The binder covers a mostly helical patch on a MarR family transcriptional regulator from Alphaproteobacteria, where parts of several helices meet short loops. Small and hydrophobic side chains sit there among glutamates and arginines.

Target: MSFDLDRFLPYRLSVAAARLSRRFAALYEAEAGLSTPEWRVLAHLAHSGAVSVRDITARVHLDKSMVSRAASRLQEAGLVRKSGNAADRRLVALELTPAGRALMARLGRIAEAFQADLLAELGPEAEALDRALAKIDQRENRD

Starting nanobody (VHH): QVQLQESGGGLVQAGGSLRLSCAASGNTKSFPLMGWYRQAPGKEREFVAAITNLGSTIYADSVKGRFTISRDNAKNTVYLQMNSLKPEDTAVYYCASVLGGYWGQGTQVTVSS

Backbone model:
């Protein structure tokens, strides 16, 4: 039996996502020298506010050691800090500093421009793609 | 390989101004995110300001409105203009490639009351 990998959607989506991620990474690397793990930690904190390291690891689709190293580098740079109450470890979290928020405001504008360009490239297909992705997400997330 | 050299530190009275410079040299290309940090005796090093490759600036709250970071990419040099200096600004100031791992040796800034 001949299995057509090039038409297998999980494989195609993985390749397409990797290509888009590399295109965007070139922008935040050029702007600020961020690695992909650093970008994902910053972006998640900007979106979600203060969250635990465990929650970050689950959301950013990176292993724990990559998240831990990125967080440590961002802390040394003054872009991220620990927050919360030491009496309850669930209250110990990571959050952006004012410097981290200012950087993410700039990177957010770059991300918005990238998104606008991507949607323009897709043209009429953009809405269909969004609906298809939402359907996949509903099954995985049980919304 | 890559070296960062600070200059422009010194002694100044409160309310005065200083301009720090950081020249980058070595066998590497541009440093996208450059910054200034400072460390007072007995305290942890703290973030002061940073500037991106395209010129966007980031400041610690304690220096906003008083300090201005700028860069000249043709000269591989970053500047920190420090105005309205306070005794609390007394520290060793370090230039760094933020997230790049390169640090200068530091330049002393002393603000007398």
């Amino acid at each position: 039996m001949s299995f057509d990998l090039d038409r297998f959607l999980p494989y195609r989506l993985s390749v397409a996502a990797a290509r888009l991620s590399r295109r965007f990474a070139a922008l935040y690397e050029a702007e600020a020298g961020l690695s992909t793990p650093e970008w994902r930690v910053l972006a998640h904190l900007a979106h979600s506010g203060a969250v635990s390291v465990r929650d970050i690891t689950a959301r950013v689709h990176l292993d724990k050691s990559m998240v831990s190293r990125a967080a440590s580098r961002l802390q040394e740079a003054g872009l991220v800090r620990k927050s919360g109450n030491a009496a309850d470890r669930r209250l110990v979290a990571l959050e952006l500093t004012p410097a981290g928020r200012a950087l993410m405001a700039r990177l957010g504008r770059i991300a918005e421009a990238f998104q606008a360009d991507l949607l323009a490239e897709l043209g009429p297909e953009a809405e269909a793609l969004d609906r298809a992705l939402a359907k996949i997400d509903q099954r995985e997330n049980r919304d | 390989q890559v070296q960062l050299q600070e200059s422009g530190g010194g002694l100044v009275q409160a309310g005065g101004s200083l301009r720090l410079s950081c020249a980058a040299s070595g066998n590497t290309k541009s440093f996208p995110l450059m910054g200034w940090y400072r460390q007072a005796p007995g305290k942890e090093r703290e973030f002061v300001a940073a500037i991106t490759n395209l010129g966007s600036t980031i400041y610690a709250d304690s220096v906003k409105g008083r300090f201005t970071i700028s860069r000249d990419n043709a000269k591989n040099t970053v500047y920190l203009q420090m105005n309205s200096l306070k005794p609390e600004d007394t520290a060793v100031y370090y230039c760094a490639s933020v997230l790049g791992g390169y640090w200068g040796q530091g330049t002393q800034v002393t603000v007398s009351s």

Numbering is sequential along each chain and follows no antibody scheme. The structures and outcomes below come from computation, so real binding may differ. Edits are always to the binder, and each candidate is built on the reference, meaning the best design so far.

## Candidate 1: T52→D, L99→I

T52 in CDR2 hydrogen-bonds to target E31, and L99 in CDR3 packs against target L34. Together the edits sharply lower predicted affinity, leaving no reliable binding pose. Aspartate may repel E31, but the two effects cannot be separated.

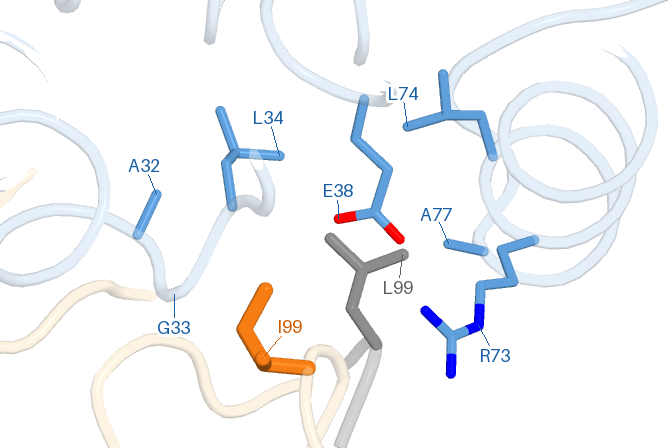
L99→I, overlaid on the reference pose near target L34, E38 and L74, with the old side chain gray, the new one orange and target residues blue. Throughout, dashed lines are the polar contacts of just the one model drawn; a bond that most other predictions lack is treated as absent in the text.

## Candidate 2: L99→Y

Here only the leucine against target L34 changes. The modelled interface is much less stable, with no dependable placement of the binder. Tyrosine is plausibly too bulky for the space.

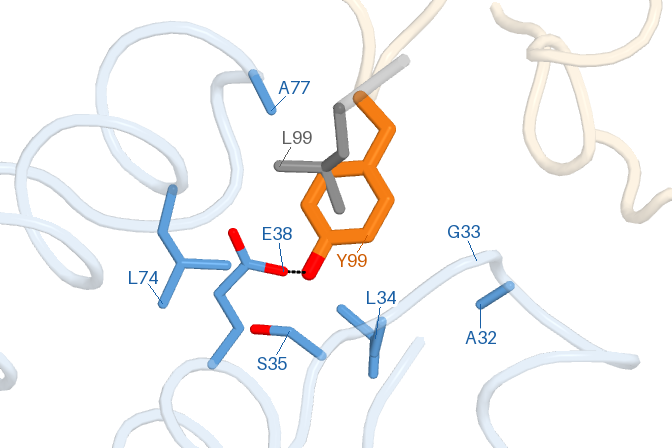
L99→Y near target L34, S35 and E38.

## Candidate 3: L54→I

L54 in CDR2 rests against target E31. Neither design is clearly the better predicted binder. Isoleucine keeps that contact. Binder L99 gains a backbone hydrogen bond to target R73, while binder N53 loses its backbone bond to E31 and binder I58 leaves target A102, so the changes may cancel.

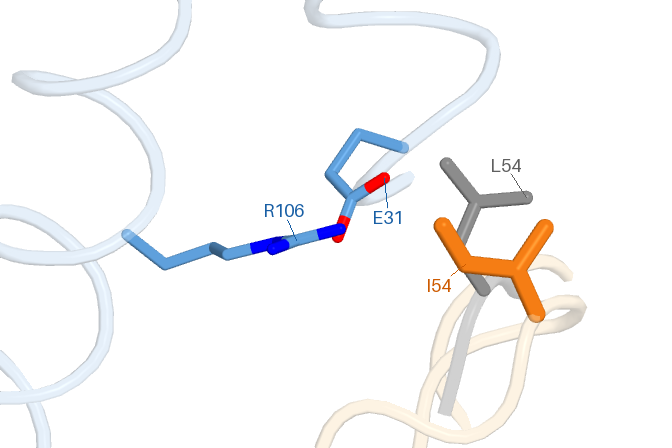
L54→I beside target E31 and R106.

## Candidate 4: N53→R, L54→I, L99→V

N53 pairs its backbone with that of target E31, L54 touches the same residue, and L99 meets target L34. Per the model, this set severely impairs recognition, and no convincing pose emerges. L54→I is tolerated alone, which casts suspicion on the other edits or the combination.

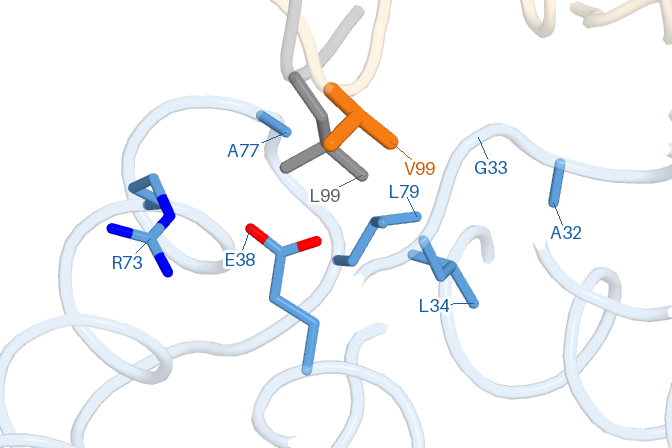
L99→V near target L34, E38 and R73.

## Candidate 5: V98→T

V98 in CDR3 only grazes target A77. The predicted interaction is greatly weakened, and the binder finds no reliable pose. So slight a contact does not explain this, though valine may help support the loop.

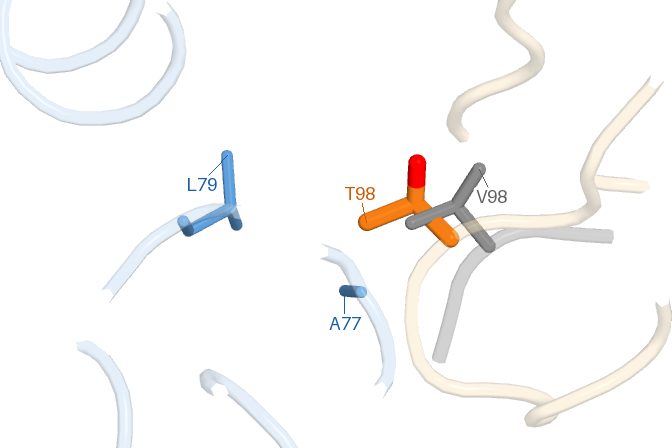
V98→T beside target A77 and L79.

## Candidate 6: P32→Y, N53→I, L54→R

P32 in CDR1 lies on target A32 and G33, while N53 and L54 engage target E31. Expected affinity is essentially unchanged. Y32 extends to target E29 and A30, R54 forms a salt bridge with E31, and binder S56 hydrogen-bonds to it too. However, I53 loses the backbone bond and only brushes the target, perhaps offsetting those gains.

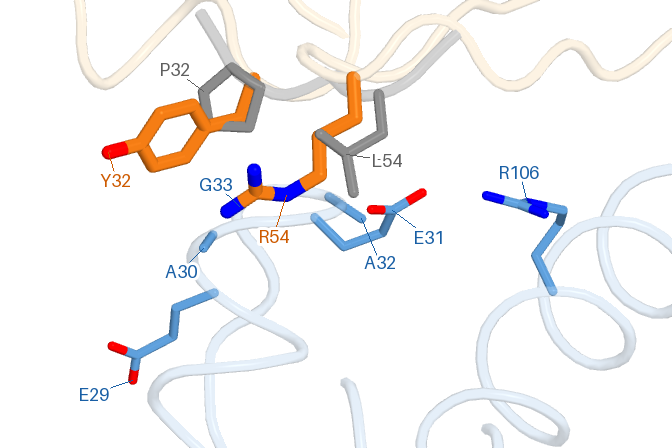
P32→Y and L54→R along target E29 to G33.

## Candidate 7: L33→T, I58→A

L33 in CDR1 touches target A32, and I58 in CDR2 sits against target A99, A102 and L103. Predicted affinity falls far below the reference, with no trustworthy pose. Both edits remove hydrophobic bulk, which probably leaves the surfaces poorly packed.

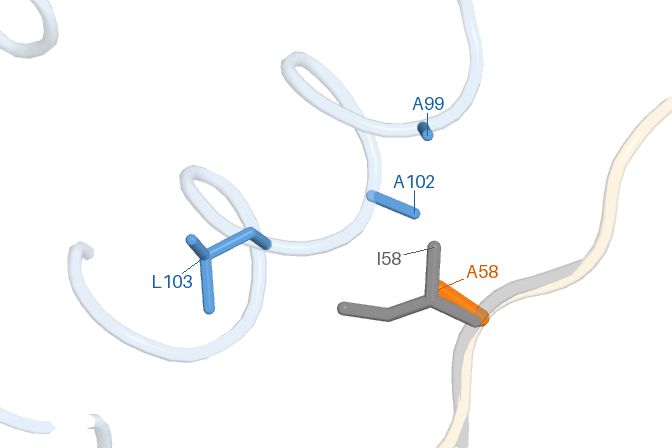
I58→A, overlaid on the reference pose by target A99, A102 and L103.

## Candidate 8: P32→Y, T52→L, I58→R

P32 covers target A32 and G33, T52 bonds to target E31, and I58 meets the helix carrying target L103. The interface is predicted to be far less stable, and its geometry is uncertain. Leucine cannot make the threonine's hydrogen bond, and arginine brings charge to a nonpolar patch. Either could be responsible.

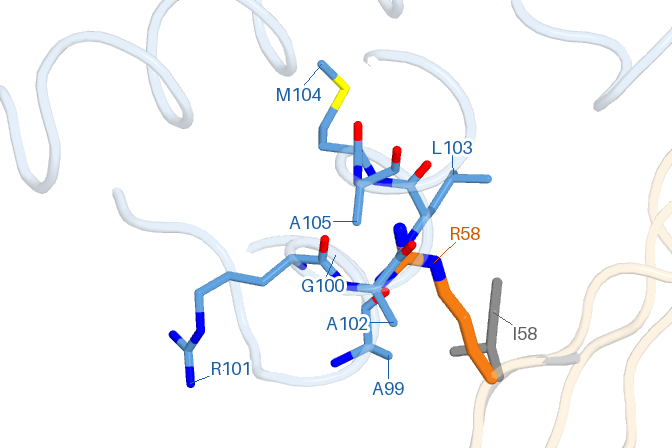
I58→R, overlaid on the reference pose by target A99, A102 and L103.

## Candidate 9: L54→F

The leucine's only partner is target E31. The variant is the better predicted binder by a wide margin and becomes the reference. F54 covers target A30 as well as E31, binder N53 gains a hydrogen bond to the A30 backbone, and binder L99 gains a backbone bond to target R73. That last bond brings no net benefit in candidate 3, so the likelier explanation is that the broad ring seats CDR2 better.

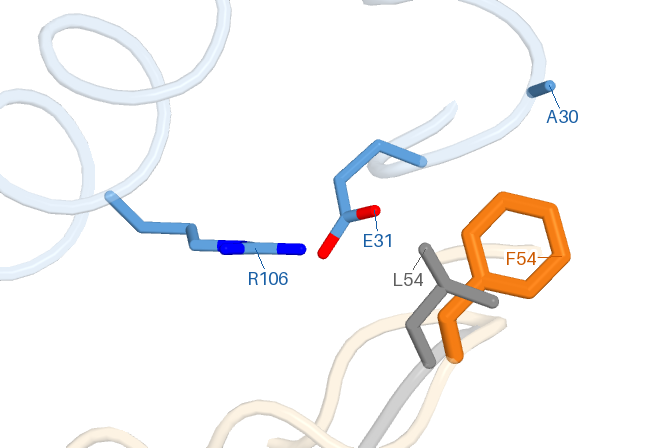
L54→F beside target A30, E31 and R106.

## Candidate 10: P32→A, G100→R

P32 contacts target A32 and G33, while G100 in CDR3 has no consistent partner. Per the model, recognition stays about level, so the reference stands. The alanine keeps only target A32. R100 forms a salt bridge with target E38 but sits near the positive target R73, which may cancel the benefit. Binder L99 trades its bond to R73 for contact with target L79.

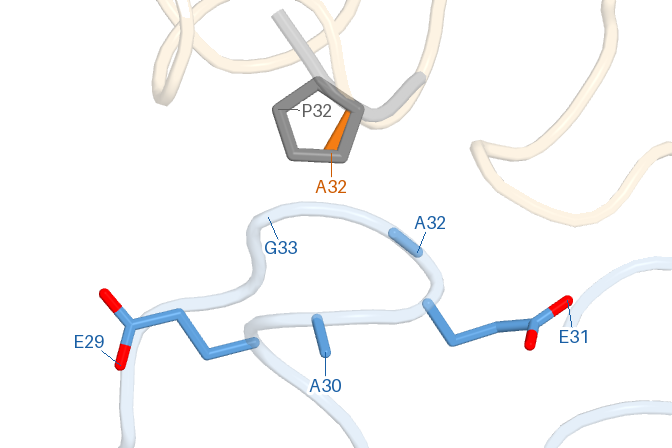
P32→A beside target A32 and G33.

## Candidate 11: L99→E

L99 packs against target L34 and bonds through its backbone to target R73. The computed interaction is drastically weakened, leaving no credible pose. A carboxylate likely fares badly against leucine and near the acidic target E38.

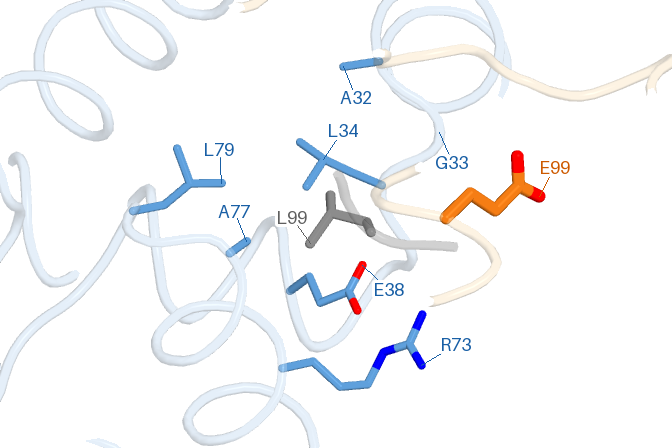
L99→E, overlaid on the reference pose near target L34, E38 and R73.

## Candidate 12: P32→A, L99→V, G100→R

P32 lies on target A32 and G33, L99 engages target L34 and R73, and G100 has no steady contact. Expected affinity improves, and all three edits enter the reference. V99 packs against target L34, E38 and L74, while R100 again pairs with E38 near R73.

Only the valine differs from candidate 10, so it earns the credit in this setting, probably by fitting more snugly. Candidate 4 shows that it does not guarantee a gain with other partners.

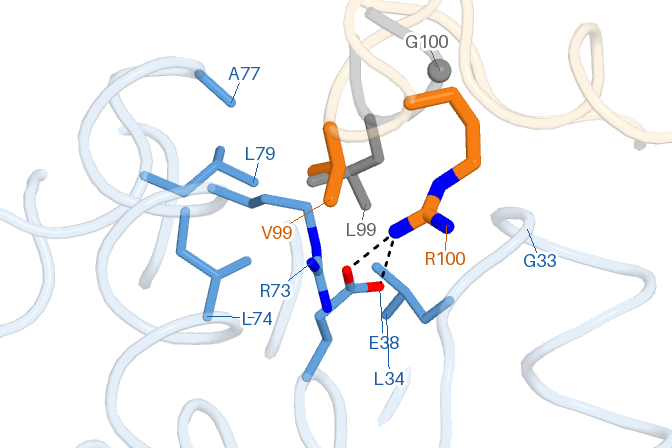
L99→V and G100→R among target L34, E38, R73 and L74.

## Candidate 13: R100→H

R100 bridges to target E38 while lying close to target R73. The edit lowers predicted affinity. H100 rests on target G33 without a salt bridge, and binder V99 loses target L74. The shorter, mostly neutral histidine apparently anchors CDR3 less well.

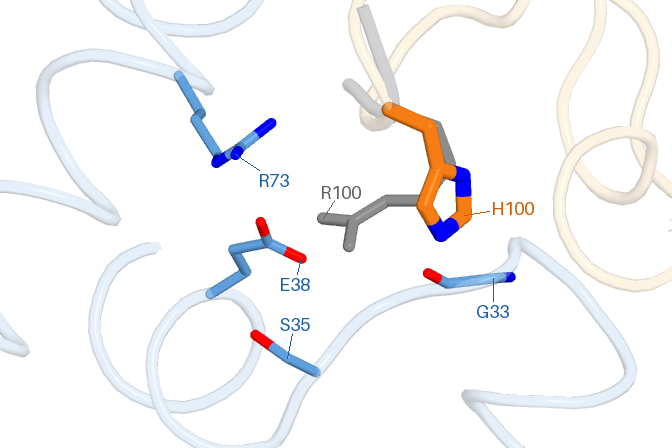
R100→H near target G33, E38 and R73.

## Candidate 14: F54→S, I58→Y

F54 covers target A30 and E31, and I58 contacts target A99, A102 and L103. The modelled interface is much less stable. S54 hydrogen-bonds to target E31 and R106, and binder V98 settles against target A77. However, Y58 and binder framework residue F47 both lose A99, and binder S56 loses R106. The new bonds seem a poor trade for the lost packing, though neither edit is tested alone.

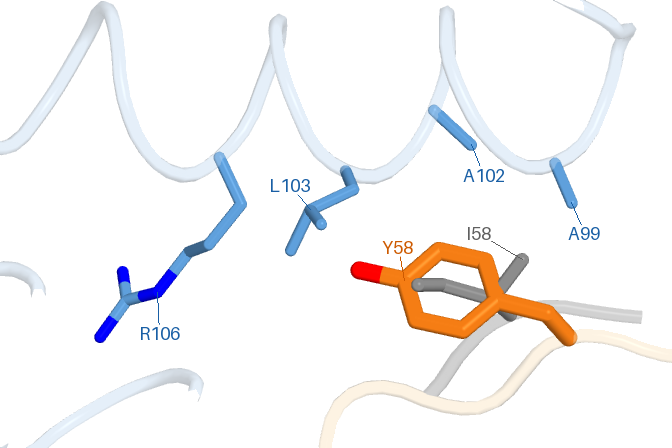
I58→Y beside target A99, A102, L103 and R106.

## Candidate 15: L33→F, S56→F

L33 touches target A32, and S56 in CDR2 hydrogen-bonds to target R106. The variant is the better predicted binder and becomes the reference. F33 keeps target A32 and reaches L103, while F56 gives up the hydrogen bond and packs against target A102 and R106. Wider nonpolar coverage of that helix probably helps, but neither ring can be credited individually.

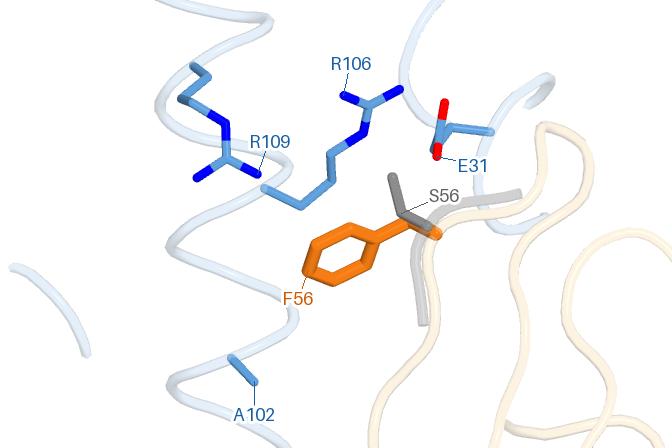
S56→F beside target A102, R106 and R109.

## What the predictions favor

The best design overall is candidate 15, carrying P32→A, L33→F, L54→F, S56→F, L99→V and G100→R. Its interface is confidently modelled, and it is predicted to bind far better than the start.

Final sequence: QVQLQESGGGLVQAGGSLRLSCAASGNTKSFAFMGWYRQAPGKEREFVAAITNFGFTIYADSVKGRFTISRDNAKNTVYLQMNSLKPEDTAVYYCASVVRGYWGQGTQVTVSS

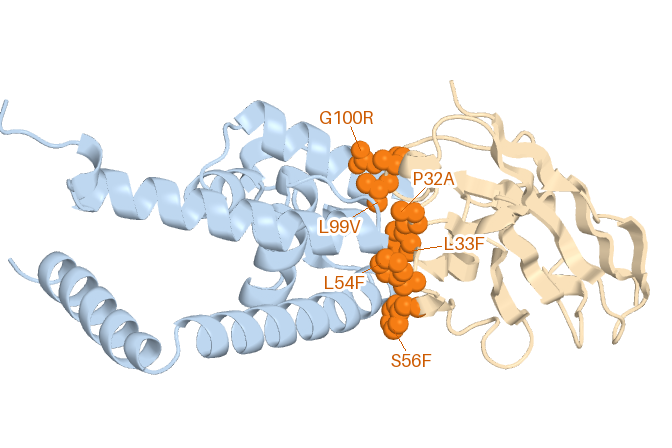
The final complex, with the target pale blue, the binder pale orange and side chains that differ from the start as orange spheres.

The predictions favor broad packing around a few polar anchors. In CDR2, that means phenylalanine at 54 over target A30 and E31, with T52 and N53 retained for hydrogen bonds. The helix spanning target A99 to R106 suits hydrophobic partners: binder I58, F47 and the pair F33 and F56. Framework Y37 bonds to the target A77 backbone in both the starting and final designs.

In CDR3, the model prefers a compact hydrophobic residue at 99 against target L34, with valine best when accompanied by binder A32 and R100. Arginine outperforms histidine at 100, where it reaches target E38.

The clearest edits to avoid are tyrosine or glutamate at 99, threonine at 98 and histidine at 100. Replacing T52 or I58 also looks risky, although those edits are only tried in combinations. Extra salt bridges or hydrogen bonds do not by themselves ensure better predicted binding here.